Designing a minibinder for a primase-helicase zinc-binding domain

The surface our binder covers combines helices bearing isoleucines and charged side chains with a neighbouring patch of strands and loops. It belongs to a primase-helicase zinc-binding domain-containing protein from Enterobacterales, and the 64-residue binder meets it mainly with strands.

Target sequence: MRNIDLIRQVISASENNWPHVLGCLNINVPDSPRRHAPCPACGGKDRFRFDDNGRGSFICNQCGAGDGLDLIKRVNNCDTTEAALLAADVLGIDYRTTETPKATSQKREQL

Starting binder: PIHIEIFNPNIEVTYYEEDGVIIFKGFDKKEEMILFTEYVDVKEKNLILEWEKDGKLVARAIIN

In silico complex, binder last:
């Protein structure tokens, strides 16, 4: 399995499920986008907001913004492939290539 | 080379390469959230990626 295939499967399987995936990796996020919390990556007080929006999106005033896979990378100080492997272990991965639907769409054209 | 076109001034696109994968991120400065993340194999050539918000094109990447 290529790295890109693993990453895409993990993202698809984690859609609308990021608090669970993150929680299994001991990364606790607030349950409301209006709550500020300590950042799980840097530990900074009141720096972290977790919107989710089905993609695990967050912003930290120090760490910057990202999605669920980025949060795993930052907390574990690892690269994207390693973060995807950690999430795959939680998910029991042998699956899913279903793409994220309407708020953001991906389009690919070969020239 | 990678060329980025922005059609909504609130959208900022960044990208980087890691382990044979290019990662594109779209950040909405007005909503203060990640709008999209896309992963592309670096071996893919002559590719156009387009991203939308509410059915409107907001950004494009051209990969040659």
């Amino acid at each position: 399995m290529r790295n890109i295939d693993l990453i895409r499967q993990v993202i698809s399987a984690s859609e609308n499920n990021w608090p669970h995936v993150l929680g299994c990796l001991n990364i606790n996020v607030p349950d409301s986008p209006r709550r500020h919390a300590p950042c799980p990556a840097c530990g900074g007080k009141d720096r972290f907001r977790f919107d989710d929006n089905g993609r695990g999106s967050f912003i930290c005033n120090q760490c910057g913004a990202g999605d669920g896979l980025d949060l795993i990378k930052r907390v574990n100080n690892c690269d994207t492939t390693e973060a995807a492997l950690l999430a795959a272990d939680v998910l029991g991965i042998d699956y899913r290539t279903t793409e994220t639907p309407k708020a953001t769409s991906q389009k690919r054209e070969q020239l | 080379p990678i060329h980025i076109e922005i059609f909504n001034p609130n959208i900022e696109v960044t990208y980087y390469e890691e382990d044979g994968v290019i990662i594109f991120k779209g950040f909405d400065k007005k909503e203060e959230m990640i709008l999209f993340t896309e992963y592309v194999d670096v071996k893919e050539k002559n590719l156009i990626l387009e991203w939308e918000k509410d059915g409107k094109l907001v950004a494009r990447a051209i990969i040659n």

All structures and binding outcomes here are computed, and none is measured. Each variant is made from and compared with the reference, the best design so far, beginning with the starting binder.

Problem. The binder's Glu18, in strand 2, faces the target's Lys73. What does shortening it, Glu18 to Asp, do?

Solution. The variant is expected to be a stronger binder and becomes the reference. Both acids form a salt bridge with target Lys73, hydrogen bond to Thr80 and its backbone, and rest against the like-charged Asp79. Elsewhere, binder Lys25 gains a hydrogen bond to the backbone of target Ala65, and binder Tyr39 gains contacts with target Asp67 and Thr80. The shorter acid may let the sheet settle better.

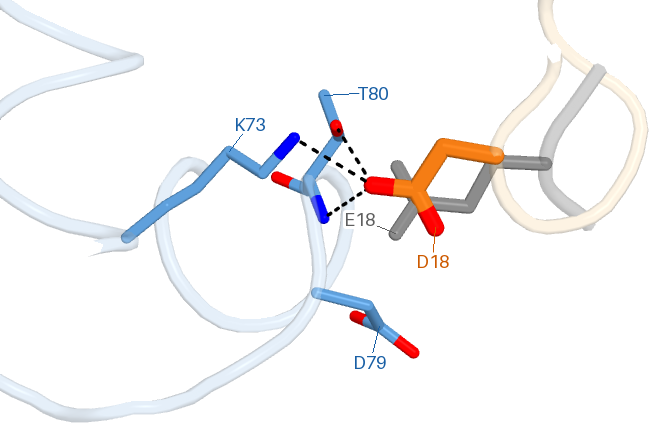
Glu18 to Asp, with the old side chain gray, the new one orange, and target Lys73, Asp79 and Thr80 blue. These views use one predicted model apiece and draw its polar contacts as dashes; the text goes by what most predictions agree on, which may be fewer bonds.

Problem. What happens with Val21 to Ile in binder strand 3, plus Glu44 to Lys in a loop?

Solution. The pair comes out ahead in the prediction, and both mutations are kept. In the reference, Val21 touches target Ile7, while the larger Ile21 also meets Ile4. Glu44 only grazes target Arg8, and Lys44 has no lasting contact. Better hydrophobic packing is plausible, but this variant cannot separate the mutations.

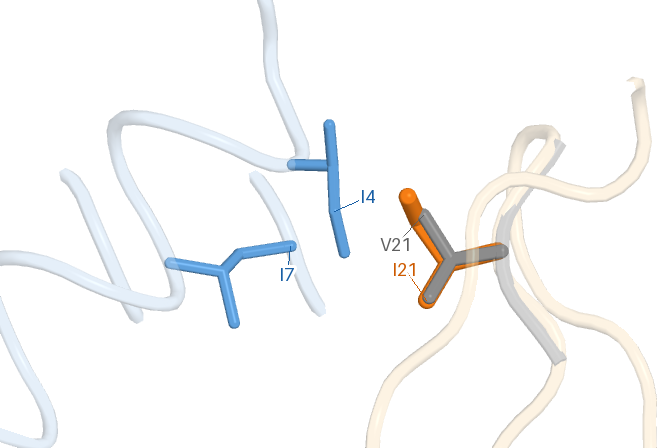
Val21 to Ile beside target Ile4 and Ile7.

Problem. How does the binder fare with Asp19 to Asn in a loop and Asn64 to Gln in strand 6?

Solution. It is expected to be a stronger binder, and this becomes the reference. Asp19 hydrogen bonds to target Thr81 but sits near the negative Asp79, whereas neutral Asn19 hydrogen bonds to Asp79 itself. Relief of repulsion may help, although binder Met33 loses its packing against target Asp51. Position 64 has no stable target contact either way.

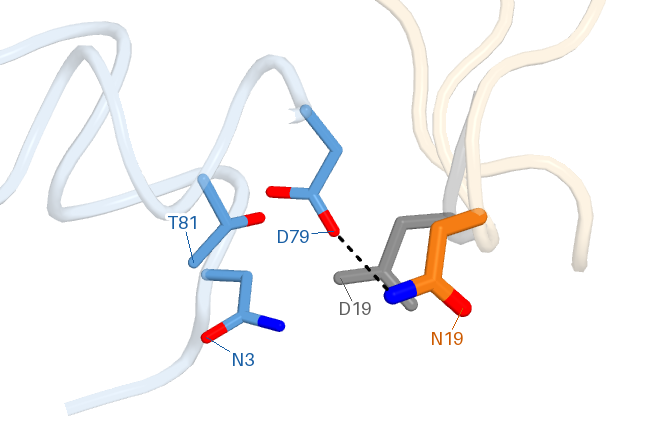
Asp19 to Asn near target Asn3, Asp79 and Thr81.

Problem. What follows from Lys25 to Glu in binder strand 3 and Tyr39 to Arg in strand 4?

Solution. The variant comes out far behind in the prediction, with no reliable placement on the target. In the reference, Lys25 pairs with target Asp70, and Tyr39 lies against target Ile7, Ile11, Asp67, Leu69 and Thr80. An acid facing an acid, or a charge among hydrophobic residues, could each be responsible.

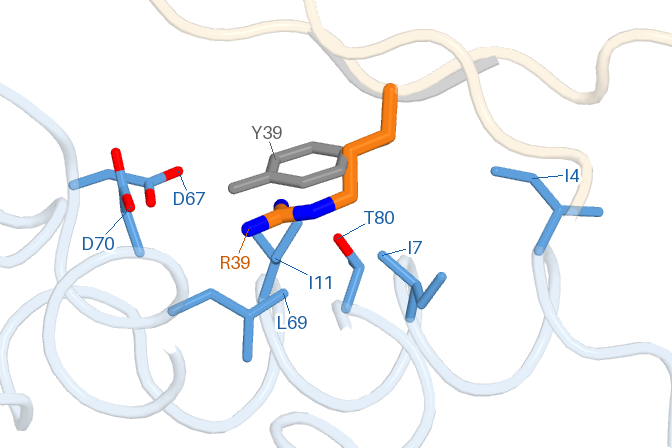
Tyr39 to Arg, laid onto the reference pose, among target Ile7, Ile11, Asp67 and Leu69.

Problem. With the binder's other changes in place, what does the reversal Asp18 to Glu do?

Solution. A weaker binder is expected, so Asp18 stays. Glu18 keeps the bonds to target Lys73 and Thr80, but binder Ile21 loses target Ile7 and binder Lys25 loses target Ala65. New salt bridges elsewhere, to target Arg2 and Arg49, apparently do not compensate.

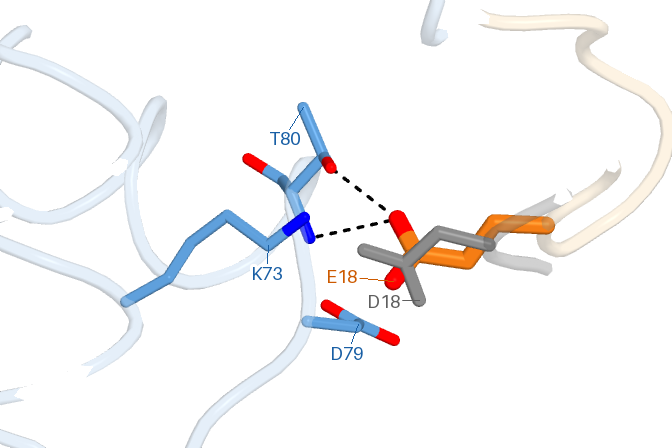
Asp18 to Glu beside target Lys73, Asp79 and Thr80.

Problem. And if the binder takes Asp18 to Glu together with Ile21 to Val?

Solution. This variant falls far behind in the prediction. Glu18 lacks the salt bridge to target Lys73, and the binder loses packing against target Ser57 and Ile59. Val21 touches target Asn3, Ile4 and Ile7, so its own contacts do not explain the drop. Still, the milder result for Glu18 alone suggests that isoleucine fits better.

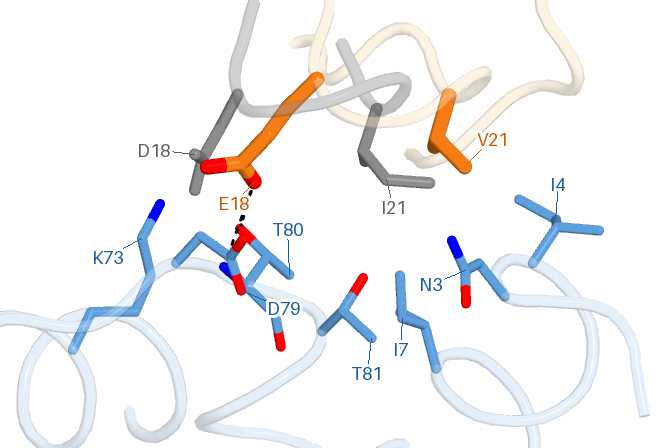
Asp18 to Glu and Ile21 to Val, with target Ile4, Ile7, Lys73 and Thr80.

Problem. What about Lys25 to Asn with Ile34 to Tyr, in binder strands 3 and 4?

Solution. We expect a much weaker binder. Asn25 gives up the lysine's bonds to target Asp70 and Ala65. Tyr34 retains the isoleucine's contacts with target Arg55, Ser57, Ala65 and Gly66 and adds Asp67, which loses its hydrogen bond to binder Thr37. The missing charge or the bulkier ring may be the cause.

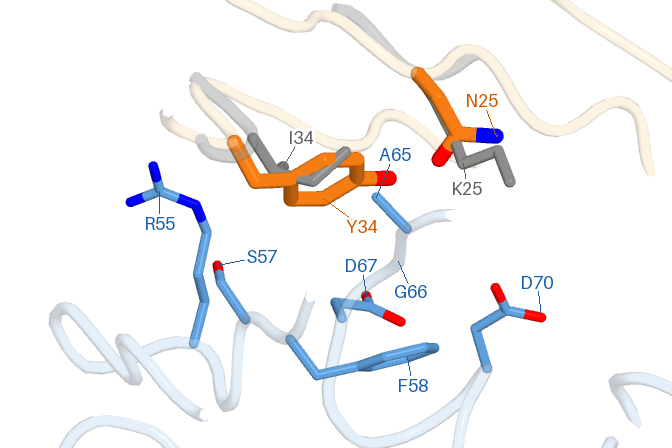
Ile34 to Tyr and Lys25 to Asn, with target Ser57, Ala65, Asp67 and Asp70.

Problem. How does an aromatic ring, Asp18 to Tyr, affect the binder?

Solution. The prediction puts it far behind and finds no dependable pose. Tyrosine is bulky and uncharged, so it probably cannot replace the small acid between target Lys73 and Thr80.

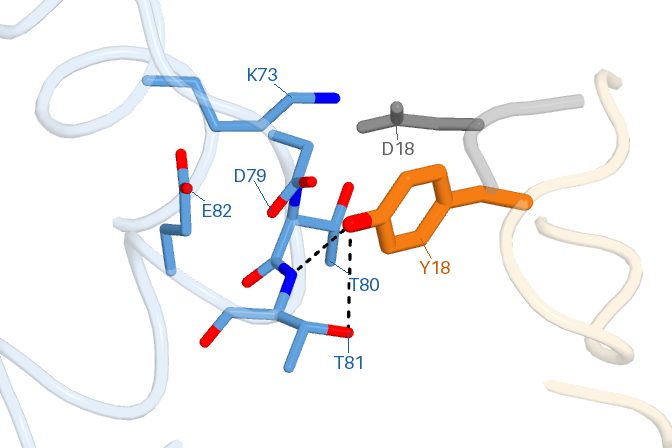
Asp18 to Tyr near target Lys73, Asp79 and Thr80.

Problem. Suppose binder strand 2 carries both Tyr16 to Thr and Asp18 to His. What then?

Solution. The variant is expected to be a far weaker binder. Thr16 loses the tyrosine's hydrogen bond to target Lys73. His18 still rests against target Asp79 but bonds to neither Lys73 nor Thr80. Both mutations take a partner from that lysine, so both may contribute.

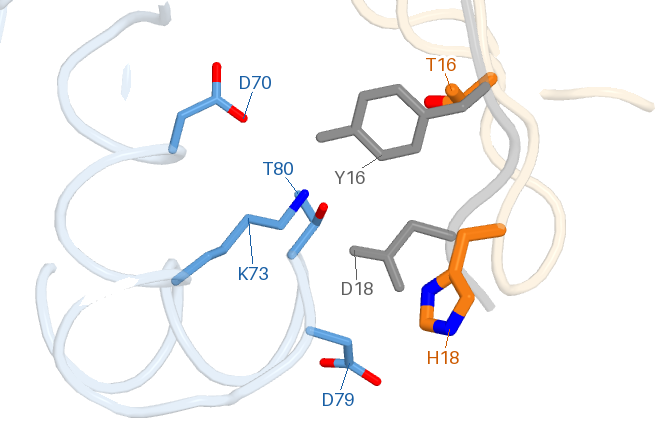
Asp18 to His and Tyr16 to Thr, with target Asp70, Lys73, Asp79 and Thr80.

Problem. Where do Asp18 to Glu and Asn19 to Asp leave the binder?

Solution. They leave it far behind in the prediction. Glu18 preserves the local bonds, but Asp19 trades a hydrogen bond to target Asp79 for a like-charge encounter, and the binder shifts position. Since Glu18 alone costs less, the acid at 19 probably adds to the penalty.

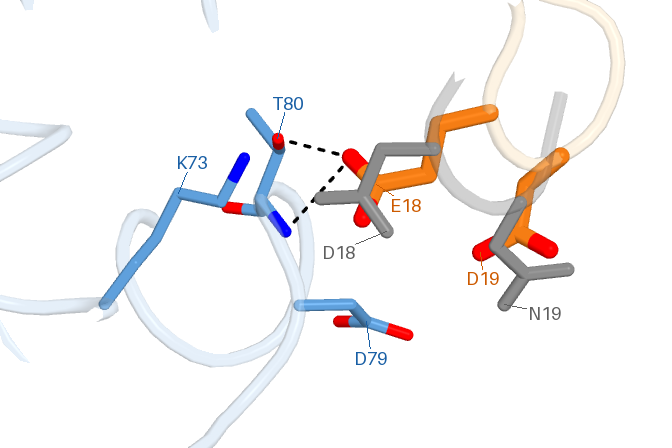
Asp18 to Glu and Asn19 to Asp beside target Lys73, Asp79 and Thr80.

Problem. What is the effect of Asp18 to Lys with Lys25 to Tyr in the binder?

Solution. A much weaker binder is expected, and its placement is uncertain. The mutations remove the charges that pair with target Lys73 and Asp70, and the binder's new Lys18 might also repel the target's lysine.

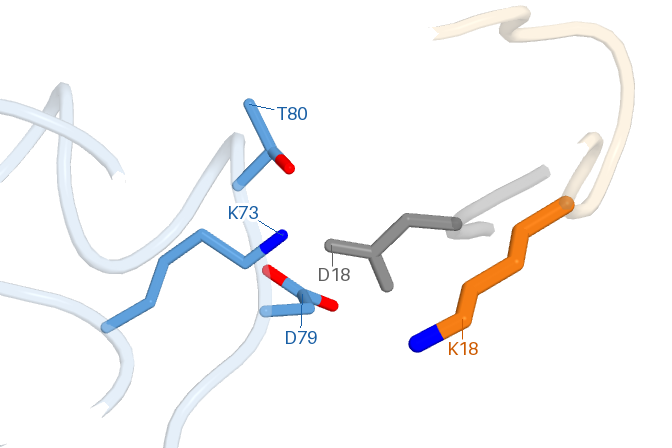
Asp18 to Lys, laid onto the reference pose, near target Lys73, Asp79 and Thr80.

Problem. How does the binder respond to Ile21 to Lys alone?

Solution. It comes out far behind in the prediction, without a trustworthy pose. Ile21 covers target Ile4 and Ile7, and burying a charge against those hydrocarbon side chains is likely to be costly.

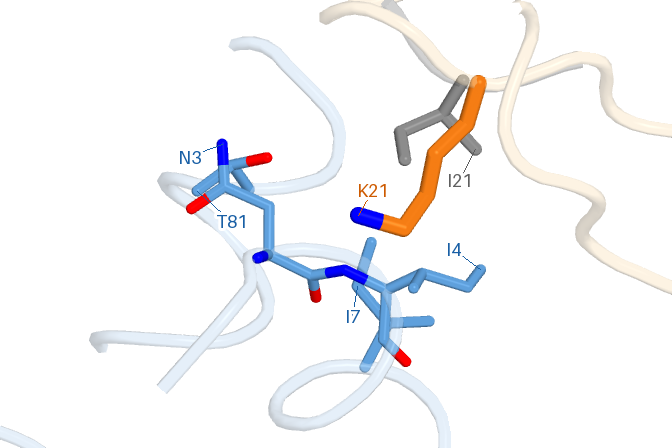
Ile21 to Lys, laid onto the reference pose, by target Asn3, Ile4, Ile7 and Thr81.

Problem. Consider Asn19 to Gln in the binder's loop and Phe36 to Asp in strand 4. Which way does the prediction move?

Solution. The variant is expected to be a far weaker binder, with no clear docking position. The longer Gln19 might miss the asparagine's hydrogen bond to target Asp79. Phe36 only brushes target Arg55, but aspartate suits strands poorly and could unsettle the binder's fold. The two effects cannot be separated here.

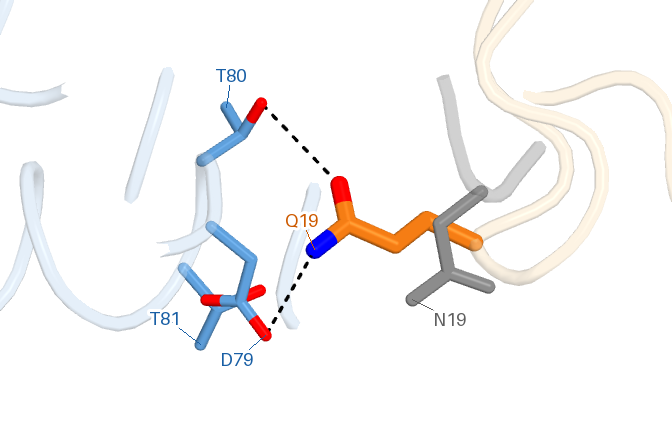
Asn19 to Gln near target Asp79, Thr80 and Thr81.

Problem. What do Asp18 to Thr and, in binder strand 3, Phe27 to Tyr do together?

Solution. The pair lands far behind in the prediction, and no pose is convincing. Threonine can hydrogen bond but offers no charge to target Lys73. Tyrosine adds a polar hydroxyl where Phe27 meets the nonpolar target Ile59 and Ala65. Either could matter.

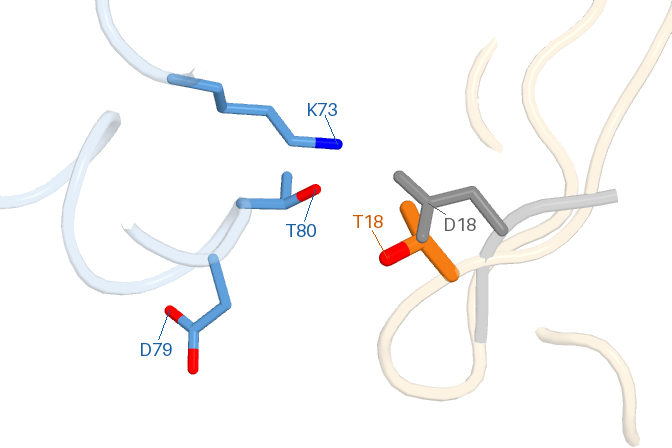
Asp18 to Thr beside target Lys73, Asp79 and Thr80.

Problem. What does Asp18 to Pro do in binder strand 2?

Solution. The expectation is a much weaker binder, which cannot be placed reliably. Proline lacks the carboxylate that engages target Lys73 and Thr80, and its constrained backbone may also distort the strand.

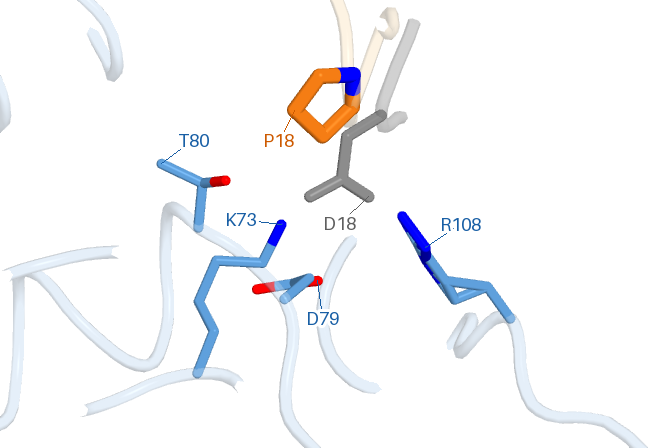
Asp18 to Pro with target Lys73, Asp79, Thr80 and Arg108.

Problem. What comes of Ile21 to Val with Ile23 to Glu, both in binder strand 3?

Solution. This variant is expected to be a much weaker binder, and its position on the target is unresolved. In the reference, Ile21 covers target Ile4 and Ile7, while Ile23 only skims target Lys73 and Thr80. Valine offers less hydrophobic surface, and glutamate may place a charge where water cannot easily reach it. Either or both could account for the drop.

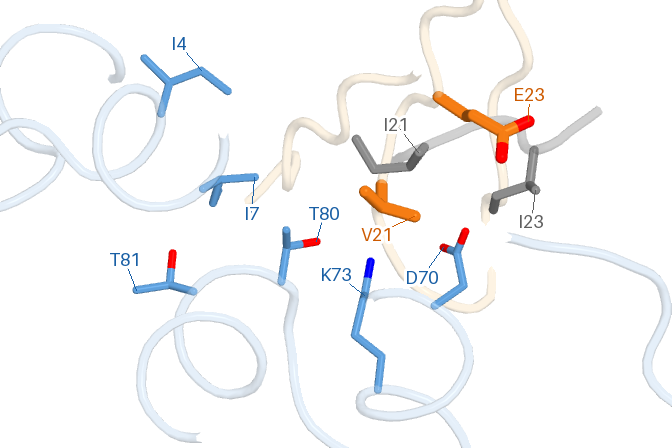
Ile21 to Val and Ile23 to Glu, with target Ile4, Ile7, Asp70, Lys73 and Thr80.

Problem. How does the binder do with Phe27 to Tyr and Ile34 to Lys?

Solution. In the prediction it comes out far behind. Tyr27 loses the ring's packing against target Ile59 and Ala65. Lys34 touches target Gly66 and Asp67 but gives up Ser57, Ala65 and the backbone hydrogen bond to Arg55, and the binder moves. This patch seems to prefer nonpolar partners, though neither mutation is tested alone.

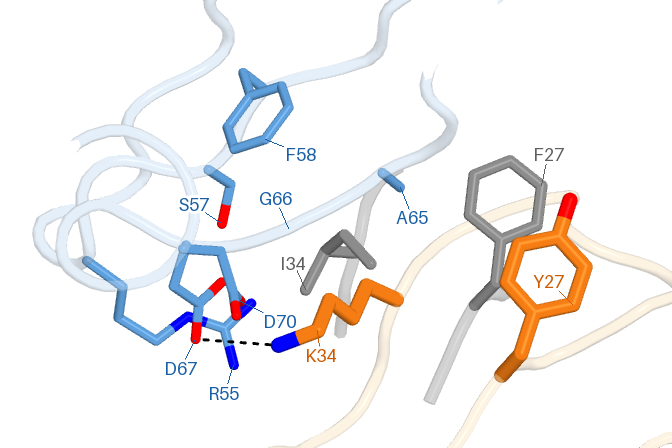
Ile34 to Lys and Phe27 to Tyr, with target Arg55, Ser57, Ala65, Gly66 and Asp67.

The best design overall carries Glu18 to Asp, Asp19 to Asn, Val21 to Ile, Glu44 to Lys and Asn64 to Gln. It is expected to be a far stronger binder than the starting design, and its interface is predicted with confidence.

Final binder: PIHIEIFNPNIEVTYYEDNGIIIFKGFDKKEEMILFTEYVDVKKKNLILEWEKDGKLVARAIIQ

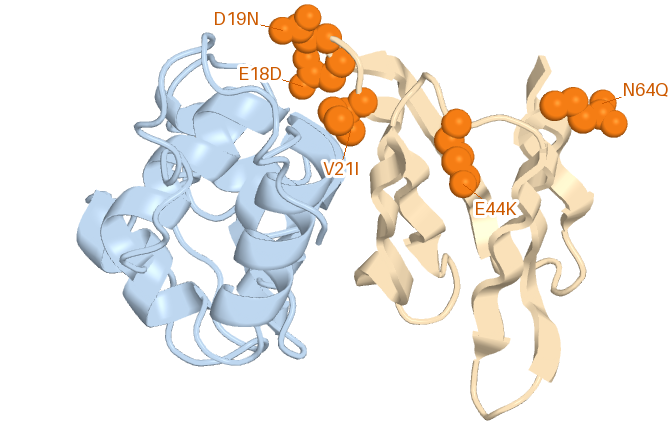
The whole final complex, with the target pale blue, the binder pale orange, and the side chains that differ from the start as orange spheres.

So what does this target want from a binder? Most clearly, the predictions favor a short acid at binder position 18, facing target Lys73 and Thr80, and a hydrophobic isoleucine at 21, over target Ile4 and Ile7. Beside target Asp79, they favor a neutral asparagine at binder position 19.

The other preferences are less certain, because those positions change only in pairs. The favored binder keeps Tyr16 bonded to target Lys73, a positive Lys25 opposite target Asp70, nonpolar Phe27 and Ile34 on the patch around target Ala65, and the ring of Tyr39 against target Ile7, Ile11 and Leu69. The predictions argue against lengthening, neutralizing or reversing the binder's acid at 18, placing an acid at 19, or bringing charges into the binder's hydrophobic contacts.